Point mutations in a minibinder against L-carnitine dehydrogenase

The starting design is a 63-residue minibinder modelled with its strands lying across L-carnitine dehydrogenase from Alphaproteobacteria. All structures and outcomes here are computed, and none has been tested by experiment.

Target sequence: MSDAAPFLSSYHAVEEGWIDFNGHMNMGYYTVLFDRCADEAFAEMGFGPDYVATRNLTTFSAEFHIRYLREVKLGDRVRSTFYLLDHDEKRFHSFQELYHEDGWLAATGEGLTLHVDLGGPRVTPMPEDVRNRVEAMAQAHAALPRPDGVGRKIGIRRKG

Starting binder sequence: DDDGGYEFVPLKITDDDDDEITVILPVPKKPRKNSMMPKLEDGKVYLVFYDENLNETKVIKLS

In silico complex, binder last:
């Protein structure tokens, strides 16, 4: 019986350095917000700075697909859901919904993350302990309905 | 607060098939306390650990 909710990050604020002089959020800084939120989900699975320091292993983003739905502004607080959609011994497929503090959806992000041995650097299988924690999150998320937008291809949508 | 922005730096890694792939590391221009973050120095990329006083406590060379 699963705990039927995705991971939910703490709030993070939109920072002044991310806003141009016209008051518009630079689209690239959405990746920073998603990354900070995703770091918390990866920490839940046992990854992060201590993992890097002690094992010389880390996670790096290889792909990220963002849909920009509603503009956030300086000082807004946002947080994201995190769905672990799929994984193997070396890779993670995830989906995030970035929510504004007032409850509306600002953006979505779909990512591929690699587990990396920094001694190469080389993609490498996870040790058993973190693999078990990844499997636990995957099992908890498996019963969840997939959010709108998962697997969406870039393209012009035309009436059939 | 001024977070100083980022530079985006490529890092080559080897995948399962011994092919090279490139990941892009966001390198902050300003270090953060009690953090681990990439650093670009003299054309080389490092992961650097910072303590509460922004001292570098551990450095891992990536390139």
């Amino acid at each position: 019986m699963s705990d039927a909710a995705p991971f939910l990050s703490s709030y993070h604020a939109v920072e002044e350095g991310w806003i141009d002089f016209n008051g518009h959020m630079n689209m690239g800084y959405y990746t920073v917000l998603f990354d900070r939120c995703a770091d918390e989900a990866f920490a839940e699975m046992g990854f992060g700075p201590d993992y890097v320091a002690t094992r010389n292993l880390t996670t790096f983003s290889a792909e990220f697909h963002i849909r920009y739905l509603r503009e956030v502004k300086l000082g807004d607080r946002v947080r994201s859901t995190f769905y672990l959609l799929d994984h193997d011994e070396k890779r993670f497929h995830s989906f995030q919904e970035l929510y504004h503090e007032d409850g509306w959806l600002a953006a979505t992000g779909e990512g591929l993350t690699l587990h990396v041995d920094l001694g190469g650097p080389r993609v490498t299988p996870m040790p058993e302990d973190v693999r078990n924690r990844v499997e636990a999150m995957a099992q908890a998320h498996a019963a969840l309905p997939r959010p709108d937008g998962v697997g969406r291809k870039i393209g012009i949508r035309r009436k059939g | 607060d001024d977070d100083g922005g980022y530079e985006f730096v490529p890092l080559k890694i080897t995948d399962d098939d011994d092919d090279e792939i490139t990941v892009i590391l966001p390198v902050p221009k300003k270090p953060r306390k009690n953090s681990m973050m990439p650093k670009l120095e003299d054309g080389k990329v490092y992961l650097v650990f910072y303590d509460e006083n922004l001292n570098e406590t551990k450095v891992i060379k990536l390139s």

On the binder's first strand, Tyr6 meets a target helix, and Thr14 pairs its backbone with the target loop spanning Pro121 to Val123. The binder's Asp16 and Asp18 form salt bridges with the target's Lys90 and Arg122, respectively. Binder residues Leu11, Val23 and Leu25 gather around the target's Phe60, while Met36 and Phe49 cover a helical target patch around Pro49 and Val52. Each step mutates the best design so far and is compared with it.

Step 1. D2N removes a charge from the binder's N-terminal loop, where Asp2 has no lasting contact with the target. Predicted affinity is essentially unchanged, and the mutation is not kept. Asn2 only grazes the target's Gly17, so this position probably contributes little.

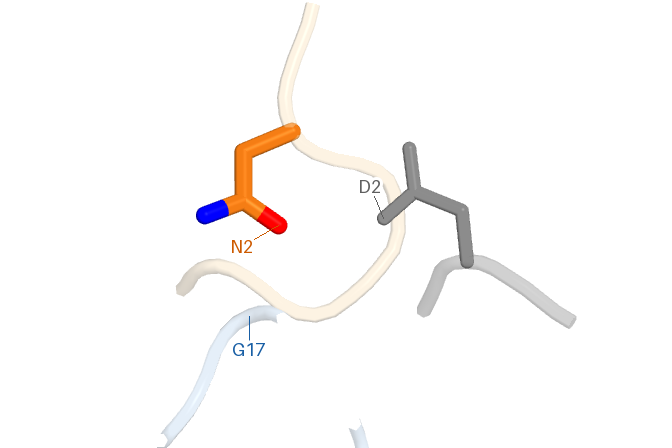
D2N near target Gly17, with the old binder overlaid on the new pose, the old side chain in gray, the new one in orange and target residues in blue. The close-ups each come from a single predicted structure, whose polar contacts are dashed; a bond that most other predictions lack is treated as absent in the text.

Step 2. D18Q neutralizes Asp18, which reaches from the binder's second strand to form a salt bridge with the target's Arg122. The variant performs about equally in silico and is set aside. Gln18 makes no persistent contact, but the binder's Asp15 gains a salt bridge with the target's Arg91. That may compensate, or the original bridge may be worth little.

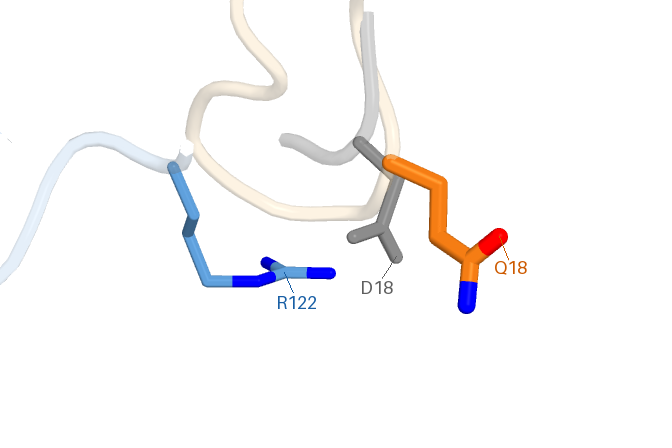
D18Q and the target's Arg122.

Step 3. Y6R replaces a first-strand tyrosine that lies against the target's Tyr29 and Val32 and hydrogen-bonds to Tyr29 and Arg36. The modelled interaction gets weaker. Arg6 retains only the contact with Val32. Losing the ring and its hydrogen bonds is the likely cost, and a positive charge may also be unwelcome near the target's Arg36.

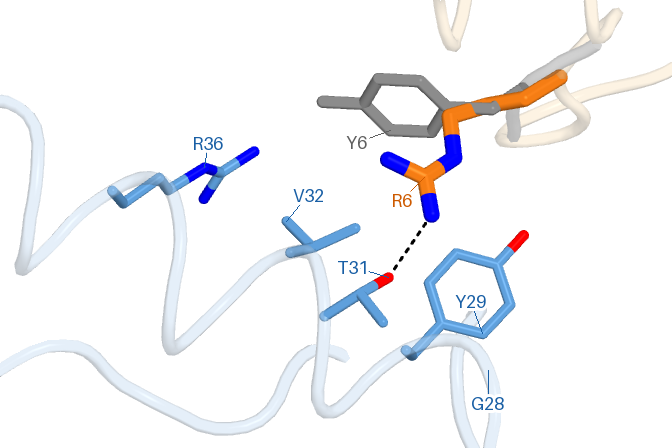
Y6R beside target residues Tyr29, Val32 and Arg36.

Step 4. I13T puts a smaller, polar side chain in place of Ile13, which rests on the target's Val116 and Pro121. The modelled interface deteriorates sharply. The variant cannot be placed reliably on the target, so its contacts cannot be read. Plausibly, the nonpolar bulk of isoleucine holds the first strand where it can pair with the target loop.

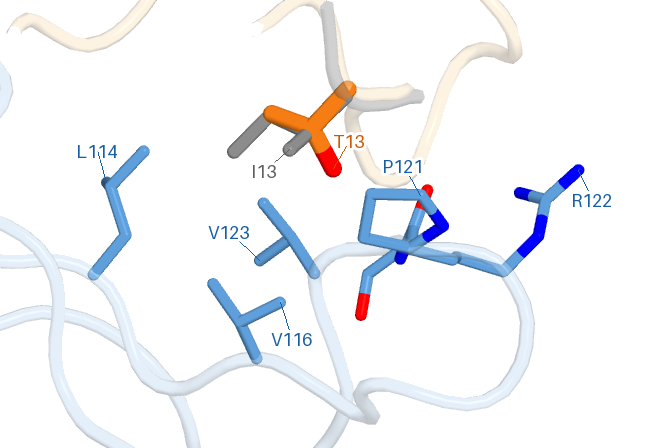
I13T with the target's Leu114, Val116 and Pro121 to Val123.

Step 5. F49V shrinks the fourth-strand residue that covers the target's Pro49, Val52 and Ala53. The modelled interaction is about as strong as before, and Phe49 stays. Val49 reaches the same target residues, and the binder's Leu47 settles against the target's Val52 and Thr58. This patch apparently does not require an aromatic ring here.

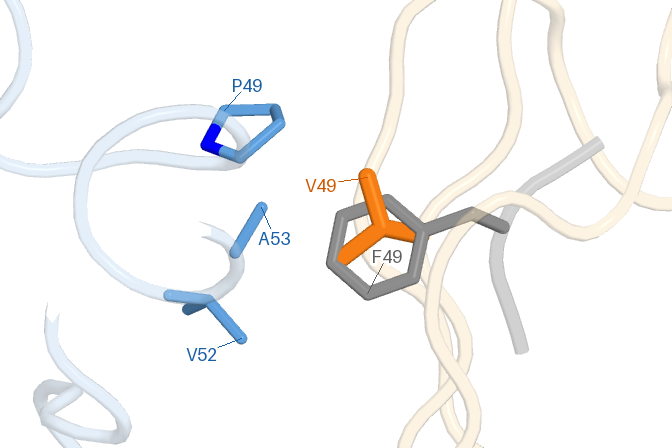
F49V facing target residues Pro49, Val52 and Ala53.

Step 6. D19K reverses the charge of Asp19, a second-strand residue with no regular target partner. Predicted affinity is higher, and the variant becomes the best design so far. Lys19 has no partner either, but the binder's Asp15 now forms a salt bridge with the target's Arg91 and touches Val123, while Asp16 loses some packing against the target's Lys90. The effect seems indirect: a lysine may ease repulsion within the binder's run of aspartates. The Arg91 bridge alone is not a sufficient explanation, since it also appears in step 2.

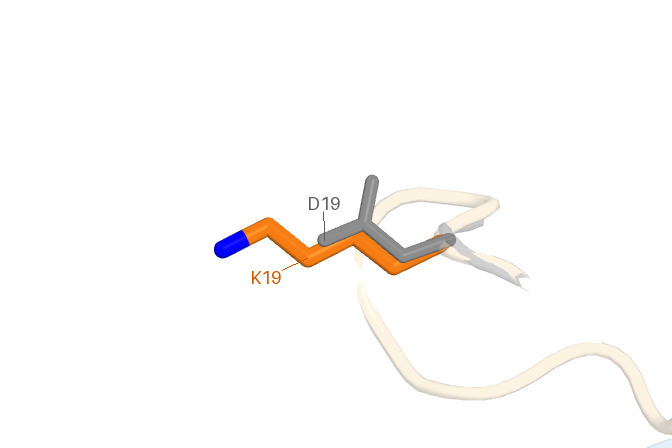
D19K, with no target residue near enough to be drawn.

Step 7. L25R introduces a charge on the second strand, where Leu25 leans on the target's Phe60. The variant underperforms badly in silico. Arg25 still touches Phe60 and gains a salt bridge with the target's Asp35, but the binder's Val23 loses contact with Phe60, as does its Ile60 with the target's Leu118. The new bridge apparently cannot pay for a disturbed hydrophobic cluster.

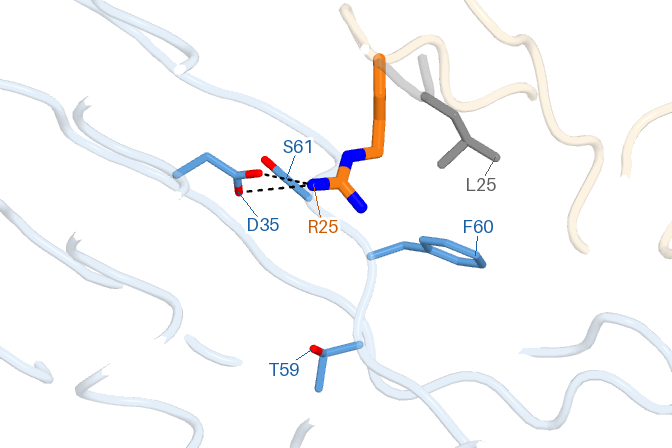
L25R with the target's Asp35 and Phe60.

Step 8. T14I alters the first-strand residue that lies along the target's Arg122 and makes backbone hydrogen bonds with Pro121 and Val123. Predicted affinity holds level, and Thr14 is retained. Ile14 preserves all these contacts, probably because the pairing runs through the main chain and both residues are β-branched and suit a strand.

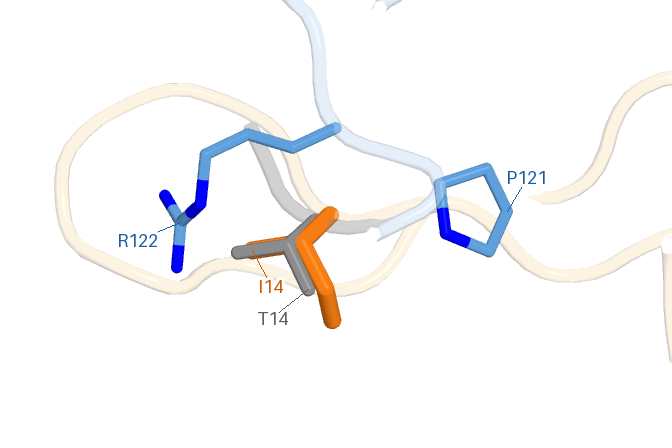
T14I alongside target residues Pro121 and Arg122.

Step 9. M36I exchanges the flexible third-strand methionine, which contacts the target's Pro49 and Val52, for a branched residue. The change is predicted to destabilize the complex. Ile36 touches the same partners, but the binder's Phe49 slips off the target's Pro49, and its Lys58 trades packing against the target's Ala53 for a hydrogen bond to that residue's backbone. Isoleucine's shape may fit less well among these neighbours.

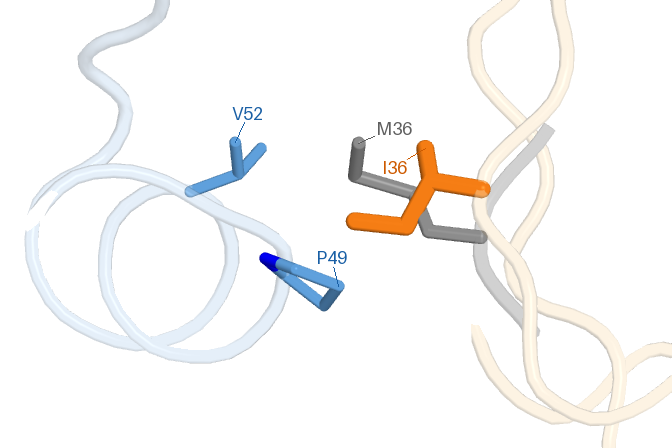
M36I against the target's Pro49 and Val52.

Step 10. P38Y replaces a third-strand proline that makes no sustained contact with the target. The modelled interface improves, and the mutation is carried forward with D19K. Tyr38 reaches the target's Phe60, joining the binder side chains already around it. Added aromatic packing is the likely benefit, though removing a proline may also favor the strand.

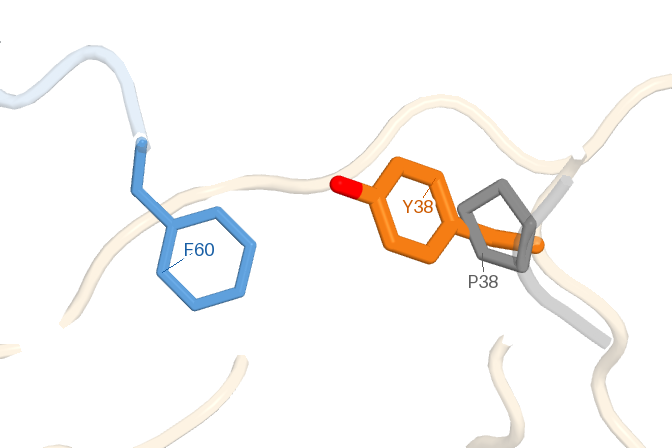
P38Y and the target's Phe60.

Step 11. T14I is tried in the design carrying D19K/P38Y, where Thr14 still pairs with the target's Pro121 and Val123 and touches Arg122. The modelled interaction neither strengthens nor weakens appreciably, and the mutation is dropped. Ile14 reproduces the contacts, suggesting that the threonine hydroxyl is dispensable.

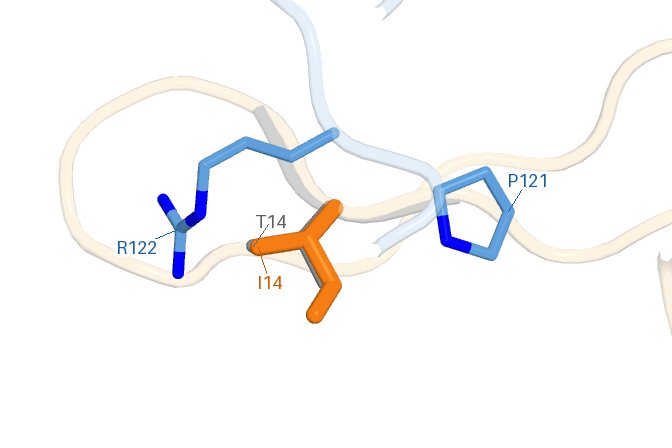
T14I in the D19K/P38Y design, next to target Pro121 and Arg122.

Step 12. D2N is revisited, with Asp2 still lacking a stable target contact. The variant ties with the best design so far in silico and is not adopted. Asn2 now rests against the target's Glu16, a peripheral contact that seems to add little.

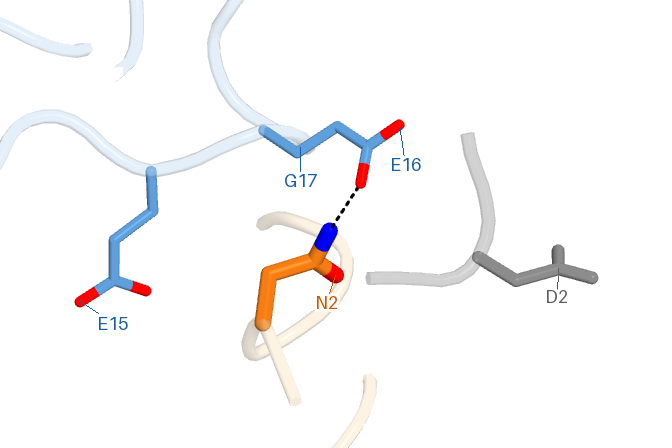
D2N near target Glu15, Glu16 and Gly17, with the old binder superimposed on the new pose.

Step 13. V23P places a proline in the second strand, where Val23 contacts the target's Phe60. Predicted affinity is much lower. Pro23 still touches Phe60, but the salt bridge between the binder's Asp15 and the target's Arg91 disappears. Proline lacks a backbone NH and restricts the chain, so it probably distorts the strand and shifts the adjoining segment.

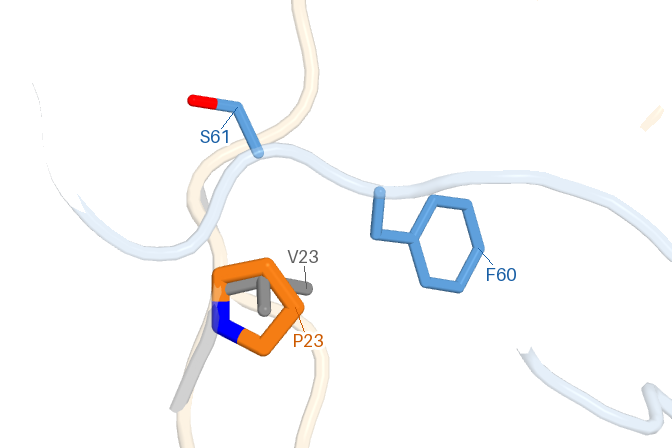
V23P beside target residues Phe60 and Ser61.

Step 14. M36Y substitutes an aromatic ring for the methionine lying on the target's Pro49 and Val52. The modelled interaction gets far weaker. Tyr36 keeps those contacts and extends to the target's Gly48, so the contacts alone do not explain the drop. Taken with step 9, the result suggests that this site suits a slender, flexible side chain better than a branched or bulky one.

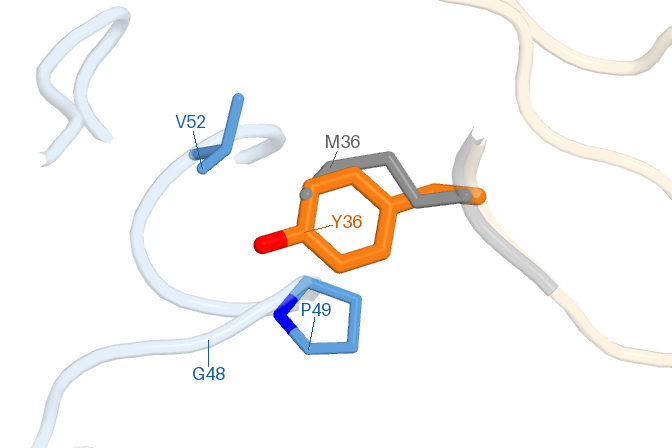
M36Y with the target's Gly48, Pro49 and Val52.

Step 15. F49E puts an acid in place of the ring covering the target's Pro49, Val52 and Ala53. The variant underperforms in silico. Glu49 holds no consistent contact with the target. Since valine is tolerated here, the likely problem is a charged group facing a nonpolar patch, rather than the loss of the ring.

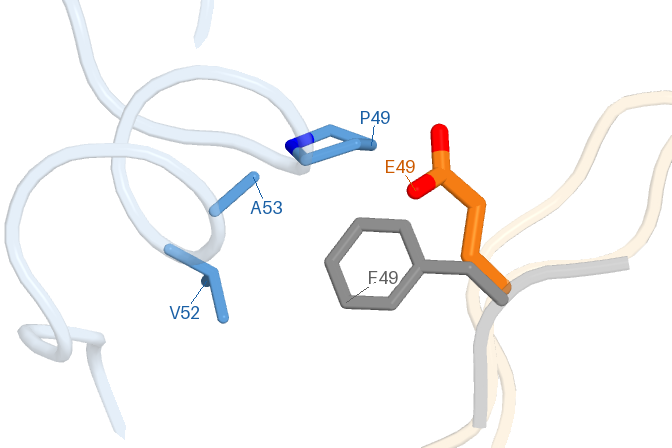
F49E opposite target residues Pro49, Val52 and Ala53.

Step 16. L47F enlarges a fourth-strand leucine that only brushes the target's Val52 and Leu118. The mutation is predicted to destabilize the complex severely. Phe47 presses against both and also meets the target's Thr58 and Phe60, while the binder's Gly4 gains a backbone hydrogen bond to the target's Trp18. These gains do not account for the result; the ring may crowd the interface or strain the binder's fold.

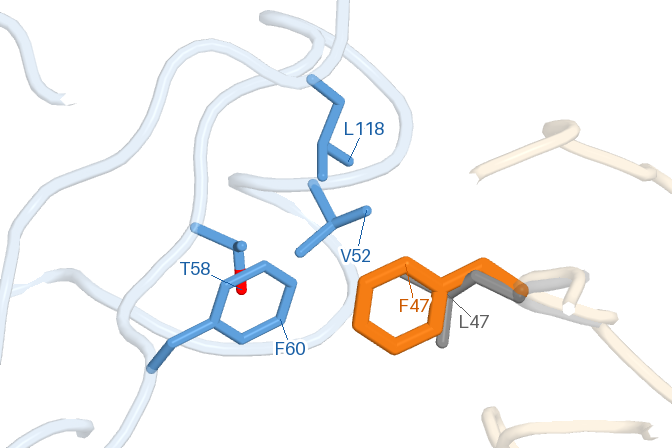
L47F among the target's Val52, Thr58, Phe60 and Leu118.

Step 17. G5S adds a small side chain in the N-terminal loop, where Gly5 lightly touches the target's Trp18 and Tyr29. The variant outperforms the best design so far in silico and takes its place. Ser5 itself only skims the target's Gly17, Trp18 and Tyr29. However, the binder's Asp3 now lies against Gly17 and pairs backbones with it, and Gly4 makes a backbone hydrogen bond to Trp18. Serine probably limits the loop's flexibility and favors this docked arrangement.

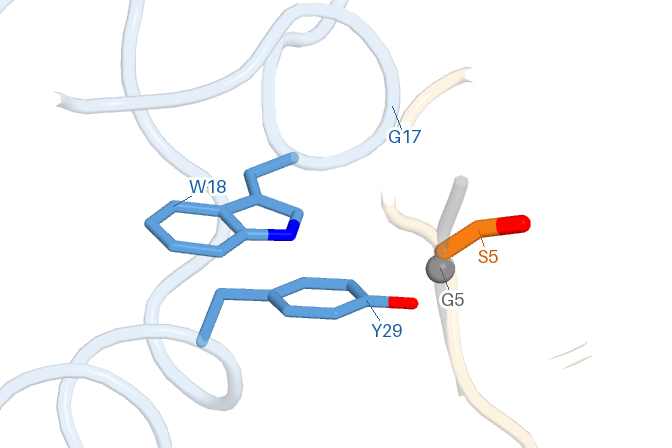
G5S near target residues Gly17, Trp18 and Tyr29.

Step 18. T14I is applied to the design carrying G5S/D19K/P38Y, with Thr14 paired as before to the target's Pro121 and Val123 and touching Arg122. The modelled interface is of similar quality, so threonine remains. Ile14 keeps the same contacts, again pointing to the backbone as what matters here.

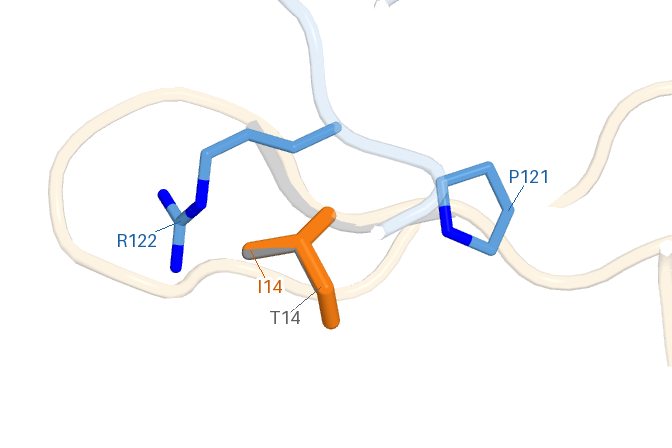
T14I in the G5S/D19K/P38Y design, with the target's Pro121 and Arg122.

The best design overall carries G5S/D19K/P38Y, and its predicted affinity is much higher than that of the starting design. Its interface is modelled with confidence.

Final binder sequence: DDDGSYEFVPLKITDDDDKEITVILPVPKKPRKNSMMYKLEDGKVYLVFYDENLNETKVIKLS

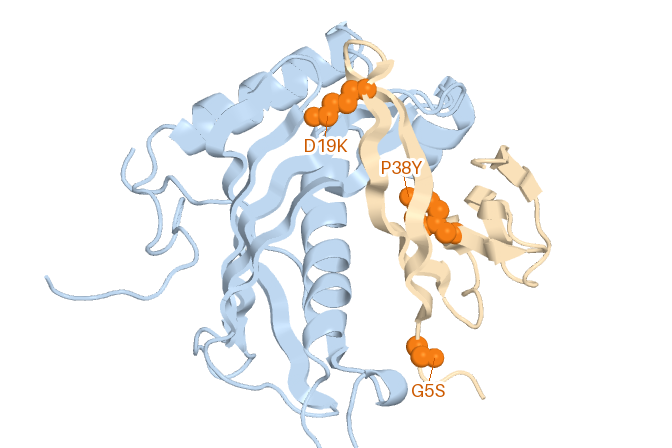
The whole final complex, with the target in pale blue, the binder in pale orange and the side chains that differ from the start as orange spheres.

The predictions favor a binder that surrounds the target's Phe60 with hydrophobic side chains, here Leu11, Ile13, Val23 and Leu25, supplemented by an aromatic residue at position 38. The binder's Ile13 also reaches the target's Pro121 and does best left large and nonpolar. Beside it, position 14 supplies backbone pairing and accepts threonine or isoleucine. The target's helical patch at Pro49, Val52 and Ala53 prefers methionine at binder position 36 and a nonpolar residue, phenylalanine or valine, at 49. Binder Tyr6 suits the target's Tyr29, Val32 and Arg36 by combining a ring with hydrogen bonding.

At the edges, the models favor serine over glycine at binder position 5 and lysine over aspartate at 19, both apparently acting through their neighbours. The binder's Asp15 and Asp16 complement the target's Lys90 and Arg91, whereas the charges at binder positions 2 and 18 appear optional. The changes to avoid in the binder are arginine at 6 or 25, glutamate at 49, threonine at 13, proline at 23, isoleucine or tyrosine at 36, and phenylalanine at 47. Several of these add contacts and still lower predicted affinity, so a new contact seems useful only when the surrounding fit is preserved.